# Reading an antibody interface on an Alistipes DUF1573 protein

The target is a DUF1573 domain-containing protein from Alistipes, possibly a single domain of it, and the binder is an antibody Fv. All structures and binding outcomes here come from computation, not measurement.

Target sequence: MDRDSISNQYREHAITWFESNTAPLYTYLNAELLQSDTTKTAKIEFDTKMVDFGEISIKAPNKKVIKYSNTGNAPLVIVSALTSCSCIKVTWEQKPLLTGQVGEICITYNGSEENLGAFNRSIILITNATKRNEILTAKGQATL

Starting design: VH: DVQLQESGPSLVKPSQTLSLTCSVTGDSIDDDVWSWIRKFPGNRLEYMGFVFSPDMINYNPSLKSRISITRDTSKNQYYLDLNSVTTEDTATYYCANWINLYWGQGTLVTVSA VL: DIVLTQSPATLSVTPGNSVSLSCRASQSVYSNLHWYQQKSHESPRLLIKYATTLASGIPSRFSGSGSGTDFTLSINSVETEDFGMYFCQQNLNSFVTFGGGTKLEIK

Numbering runs sequentially along each chain. Binder residues carry a heavy-chain or light-chain label, and all others belong to the target.

The starting design straddles the target strand running from Val79 to Leu82. Heavy-chain Val33, Phe50 and Trp98 surround Leu82, while heavy-chain Phe52, Met56 and Ile99 cover a patch formed by Ile124, Ile126 and Ile135. Light-chain Asn32, Asn91 and Ser94 hydrogen-bond along the strand and to Thr83 just beyond it. Light-chain Tyr50 rests on Val79, and light-chain Leu92 on Trp92. This design is our first lead.

## 1. Heavy-chain I99L / light-chain L92F

In the model, heavy-chain I99L / light-chain L92F renders the binder less sticky toward the target. Heavy-chain Leu99 in CDR-H3 still meets Ile126, and light-chain Phe92 in CDR-L3 still meets Trp92, although the binder repositions. Both sites stay hydrophobic and keep their partners, so the contacts do not explain the loss.

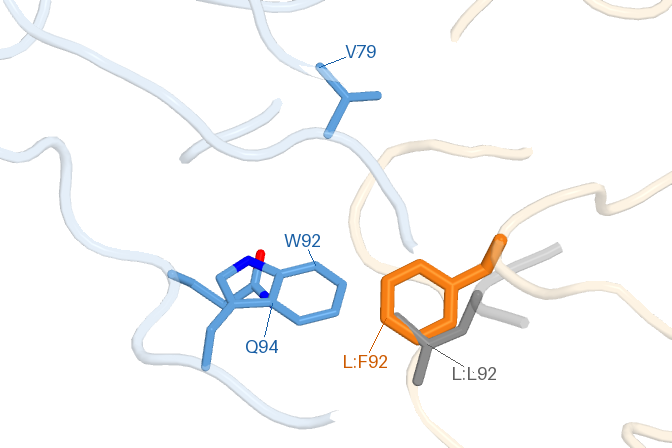
Light-chain L92F near target Val79, Trp92 and Gln94, with the old side chain gray, the new one orange and target residues blue. In every panel, a dashed line is a polar contact in that particular model; the discussion ignores those that don't recur across predictions.

## 2. Heavy-chain F50I / light-chain N91T

Next comes heavy-chain F50I / light-chain N91T, predicted to bind far more loosely than the current lead. Heavy-chain Phe50 in CDR-H2 lies against Leu82, which the shorter isoleucine only grazes. In CDR-L3, threonine loses the backbone hydrogen bond that light-chain Asn91 makes to Ser80. Both edits loosen contacts with the same strand, and either could be responsible.

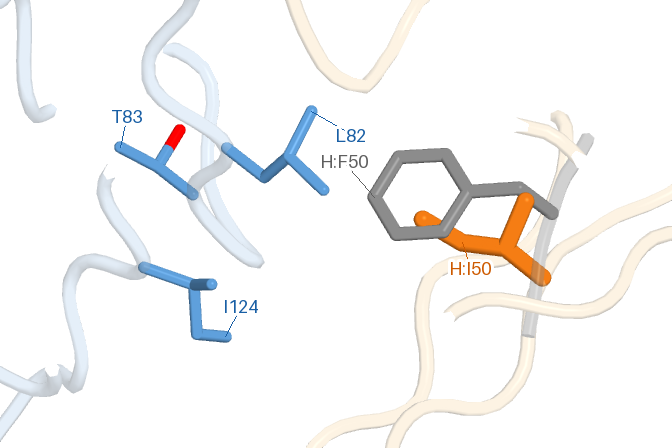
Heavy-chain F50I with target Leu82, Thr83 and Ile124.

## 3. Light-chain S94T

Predicted binding after light-chain S94T is on par with that of the current lead. Threonine preserves this CDR-L3 residue's hydrogen bond to the Thr83 backbone and adds a bond to the same residue. Either small hydroxyl side chain seems to serve, and the lead keeps serine.

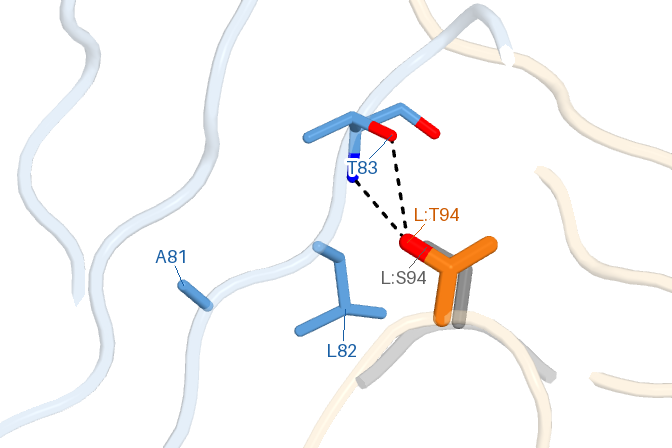
Light-chain S94T with target Ala81, Leu82 and Thr83.

## 4. Light-chain N32Y

With light-chain N32Y, computed affinity worsens sharply. In CDR-L1, asparagine hydrogen-bonds to Ser80 and the Val79 backbone. Tyrosine keeps the Val79 bond and leans on that residue, but gives up Ser80. Light-chain Asn91 also loses its bond to Ser80, and light-chain Leu92 leaves Trp92. The ring probably takes up too much room, disturbing its neighbors.

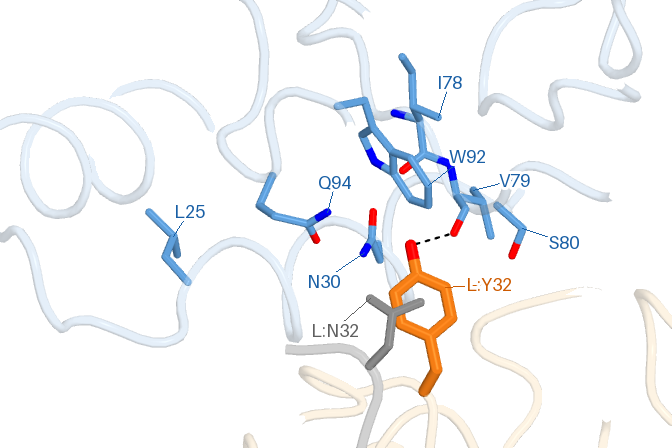
Light-chain N32Y with target Val79, Ser80 and Trp92.

## 5. Light-chain N32S

For the light-chain N32S variant, the predicted verdict is an improved binder. Serine keeps the bond to the Val79 backbone and drops the one to Ser80. As the binder resettles, heavy-chain Trp98 bonds to Ser80, heavy-chain Ile99 reaches Arg132, and light-chain Tyr30 bonds to the Trp92 backbone, though heavy-chain Asp31 lets go of Asn133.

Tyrosine and serine both forfeit Ser80, with opposite results, so size is the likelier explanation: a small residue may let the surrounding loops seat better. This variant becomes the current lead.

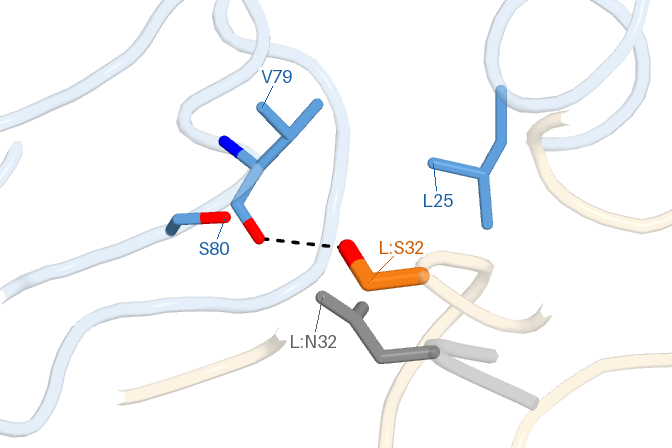
Light-chain N32S with target Val79 and Ser80.

## 6. Light-chain Y50L/T53I

Light-chain Y50L/T53I, in CDR-L2, makes the modelled binder less sticky than the current lead. Leucine still contacts Val79, as tyrosine did, but isoleucine only brushes Asn30, where threonine sat snugly. The binder moves, and new heavy-chain contacts with Asn133 and Ile126 do not compensate. Losing the broad aromatic face may matter, but the edits cannot be separated.

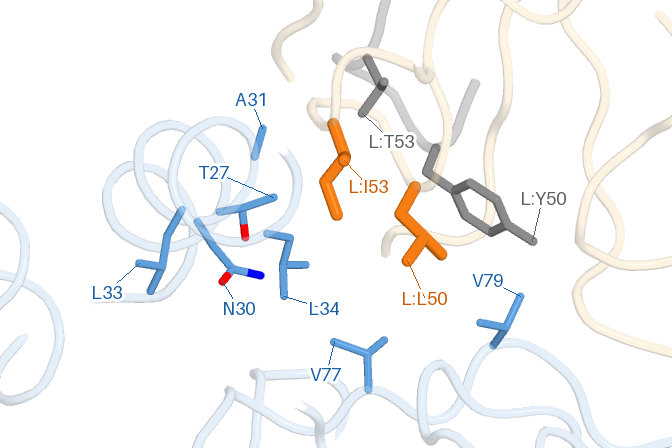
Light-chain Y50L/T53I with target Asn30, Val77 and Val79.

## 7. Light-chain S31N/L92Y

The variant carrying light-chain S31N/L92Y is expected to bind much more loosely than the current lead. Asparagine reaches Tyr26 from a CDR-L1 position that had little contact. Tyrosine stays on Trp92 but loses light-chain Leu92's backbone-to-backbone bond with Ala81. Heavy-chain Trp98 loses its Ser80 bond and light-chain Tyr30 leaves Trp92, despite heavy-chain gains at Arg132 and Asn133. As in round 1, a ring at light-chain 92 accompanies a loss, which suggests crowding without isolating it.

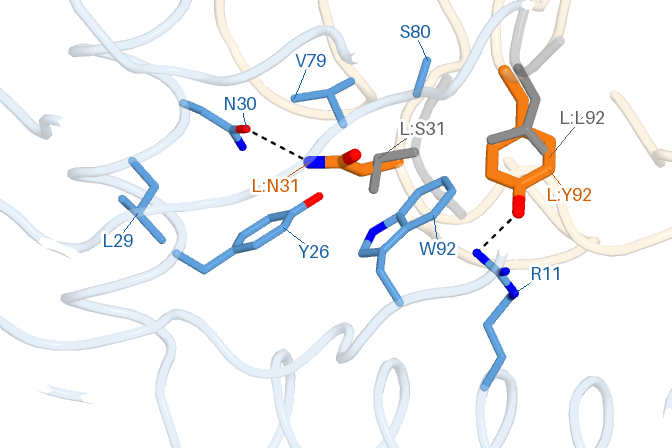
Light-chain S31N/L92Y with target Tyr26, Ser80 and Trp92.

## 8. Heavy-chain F50V / light-chain F95I

Modelled binding after heavy-chain F50V / light-chain F95I is far worse than that of the current lead. Valine still touches Leu82, but isoleucine in CDR-L3 finds no lasting partner where phenylalanine met Ser86. Heavy-chain Trp98 loses its Ser80 bond, and heavy-chain Ile99 leaves Arg132. The two rings may support the neighboring loops in a way that smaller, branched side chains cannot.

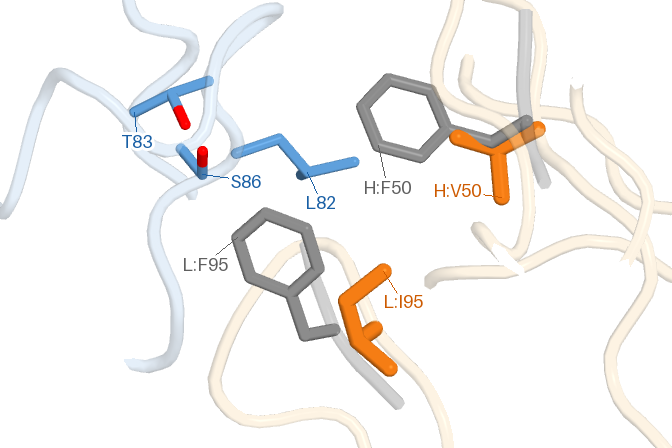
Heavy-chain F50V / light-chain F95I with target Leu82, Thr83 and Ser86.

## 9. Heavy-chain F52Y / light-chain S31F

With heavy-chain F52Y / light-chain S31F, predicted affinity is roughly maintained. Tyrosine in CDR-H2 retains the ring contact with Ile124 and Ile135 but not Asn133. The light-chain phenylalanine reaches Tyr26, and the binder adjusts its position. Both rings appear tolerated, unless their effects cancel, and the lead is unchanged.

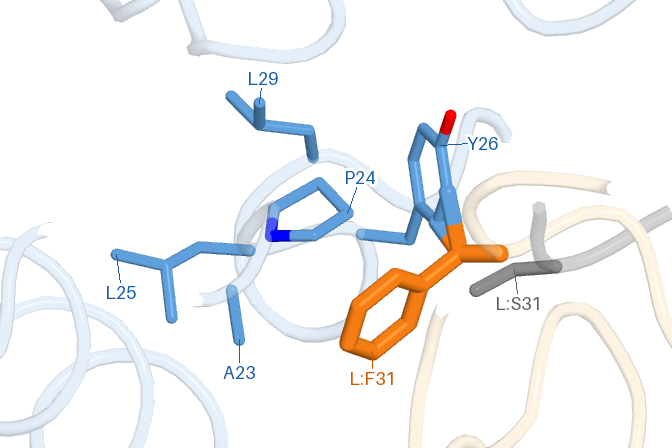
Light-chain S31F with target Leu25, Tyr26 and Leu29.

## 10. Heavy-chain N58Y/W98Y

For heavy-chain N58Y/W98Y, the computed verdict is a better binder. In CDR-H2, tyrosine gives up asparagine's bond to the Thr83 backbone and only skims Ser84. In CDR-H3, tyrosine keeps tryptophan's contact with Leu82 but loses the Ser80 bond. Light-chain Tyr30 also loses its Trp92 bond, and light-chain Phe95 leaves Ser86.

The gains lie elsewhere: heavy-chain Asp31 in CDR-H1 forms a salt bridge with Lys131 and regains its backbone bond to Asn133. Perhaps the smaller CDR-H3 ring lets that edge close in. Both edits pass into the current lead.

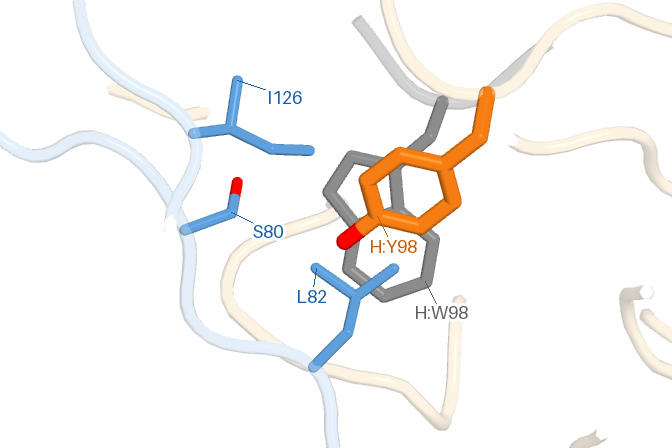
Heavy-chain W98Y with target Ser80, Leu82 and Ile126.

## 11. Light-chain T53F

Light-chain T53F leaves the binder about as sticky as the current lead in the prediction. Threonine's hydrogen bond to the Ala31 backbone gives way to ring contacts with Tyr28 and Leu29. This looks like an even trade of polar for hydrophobic contact, and threonine stays.

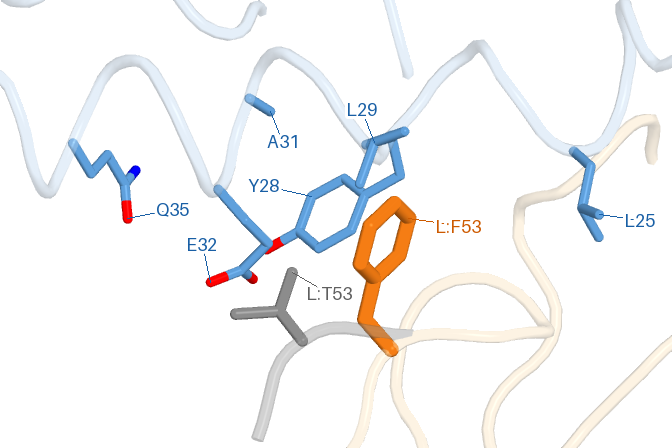
Light-chain T53F with target Tyr28, Leu29 and Ala31.

## 12. Heavy-chain D31H/F52S

Now we evaluate heavy-chain D31H/F52S, a looser predicted binder than the current lead. Histidine lacks aspartate's negative charge and loses both the Lys131 salt bridge and the Asn133 bond. Serine is too small to cover Ile124 and Ile135 as phenylalanine does, and heavy-chain Ile99 slips off Arg132. Lost charge pairing and lost hydrophobic cover could each contribute.

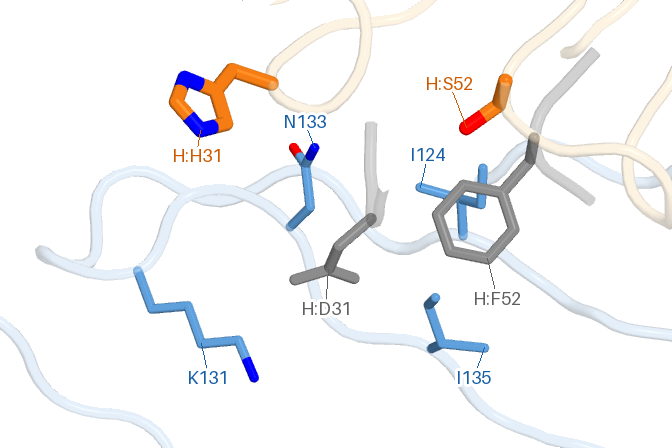
Heavy-chain D31H/F52S with target Ile124, Lys131, Asn133 and Ile135.

## 13. Heavy-chain I57N / light-chain S31I

Expected binding after heavy-chain I57N / light-chain S31I is better than that of the current lead. Heavy-chain 57, in CDR-H2, hardly meets Ser84 before or after. Light-chain Ile31, however, settles against Val79, where serine only skirted Thr27 and Asn30. The binder shifts, light-chain Ser28 bonds to Gln94, and light-chain Tyr30 gains Lys95, while heavy-chain Met56 leaves Leu82.

Asparagine and phenylalanine at light-chain 31 both went to Tyr26, so isoleucine's hydrophobic match with Val79 is a plausible, though unisolated, cause. Both edits join the current lead.

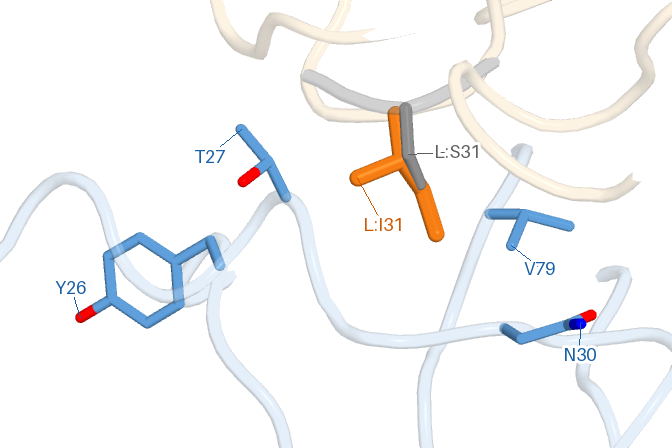
Light-chain S31I with target Tyr26, Asn30 and Val79.

## 14. Heavy-chain D31G / light-chain Y30D

With heavy-chain D31G / light-chain Y30D, modelled affinity worsens. Glycine keeps the backbone bond to Asn133 but has no side chain to pair with Lys131. In CDR-L1, aspartate keeps tyrosine's contact with Gln94 but loses both packing and backbone bonding at Lys95, forming no salt bridge in return. The binder moves, and heavy-chain Tyr98 exchanges a Ser80 contact for Ile126. Either edit could account for the decline.

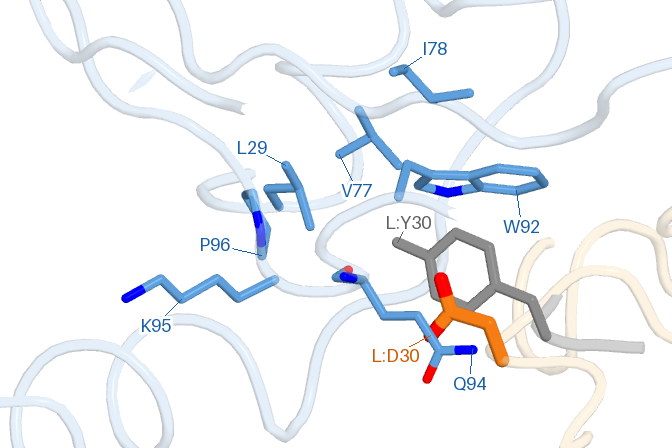
Light-chain Y30D with target Gln94, Lys95 and Pro96.

## 15. Heavy-chain Y58N / light-chain T53Q

For heavy-chain Y58N / light-chain T53Q, the predicted verdict is a roughly equivalent binder. Restored asparagine again bonds to the Thr83 backbone and touches Ser84, while glutamine meets Leu34 in place of threonine's Asn30. Heavy-chain Met56 gains Leu82 and Ser84 as heavy-chain Val33 leaves Leu82. This hints that heavy-chain W98Y mattered more in round 10, although the accompanying edit clouds the comparison. The lead stands.

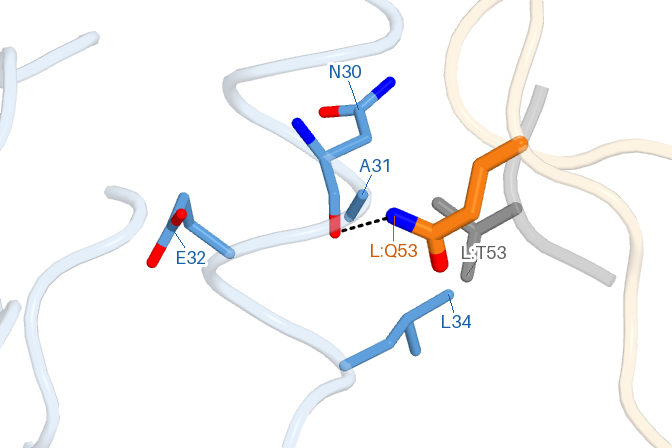
Light-chain T53Q with target Asn30, Glu32 and Leu34.

## 16. Heavy-chain V33E / light-chain Y50I

In the model, heavy-chain V33E / light-chain Y50I renders the binder far less sticky. Glutamate in CDR-H1 keeps valine's Leu82 contact, reaches Ile124 and bonds to Asn133, but it places a charge among hydrophobic side chains, which is probably costly. Isoleucine loses tyrosine's hold on Val79. The binder shifts, and despite gains elsewhere, the Lys131 salt bridge, the heavy-chain Tyr98 contact with Ser80 and the light-chain Ser28 bond to Gln94 disappear.

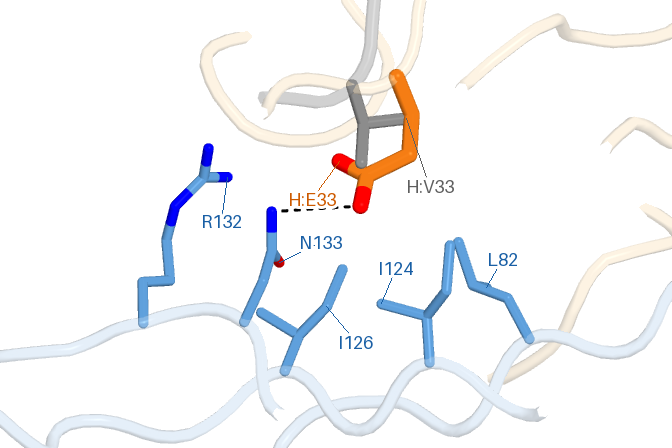
Heavy-chain V33E with target Leu82, Ile124 and Asn133.

## What this target wants

The best design is the lead from round 13, carrying heavy-chain I57N/N58Y/W98Y and light-chain S31I/N32S. It is predicted to bind far better than the start, with a confidently modelled interface.

Final design: VH: DVQLQESGPSLVKPSQTLSLTCSVTGDSIDDDVWSWIRKFPGNRLEYMGFVFSPDMNYYNPSLKSRISITRDTSKNQYYLDLNSVTTEDTATYYCANYINLYWGQGTLVTVSA VL: DIVLTQSPATLSVTPGNSVSLSCRASQSVYISLHWYQQKSHESPRLLIKYATTLASGIPSRFSGSGSGTDFTLSINSVETEDFGMYFCQQNLNSFVTFGGGTKLEIK

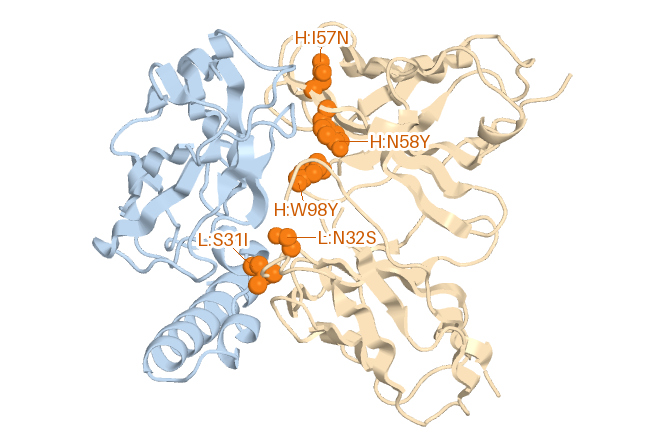
The final complex, with the target pale blue, the binder pale orange and side chains that differ from the start as orange spheres.

The predictions favor a close fit along the target strand from Val79 to Leu82. The clearest preference, tested alone, is a small residue at light-chain 32 bonding to the Val79 backbone. The others rest mostly on paired edits. Light-chain Ile31 and Tyr50 cover Val79, light-chain Asn91 and Leu92 bond through their backbones to Ser80 and Ala81, and a small hydroxyl residue at light-chain 94 holds Thr83. Leu82 suits an uncharged enclosure of heavy-chain Val33, Phe50 and Tyr98.

Beyond the strand, the models favor a ring at heavy-chain 52 over Ile124 and Ile135, a negative charge at heavy-chain 31 facing Lys131, and light-chain Tyr30 along Gln94 and Lys95. Light-chain 53 and heavy-chain 58 appear permissive.

The predictions argue against rings at light-chain 32 or 92, a charge at heavy-chain 33, and smaller aliphatic residues at position 50 of either chain. Extra hydrogen bonds help little in these models unless the surrounding loops stay well seated.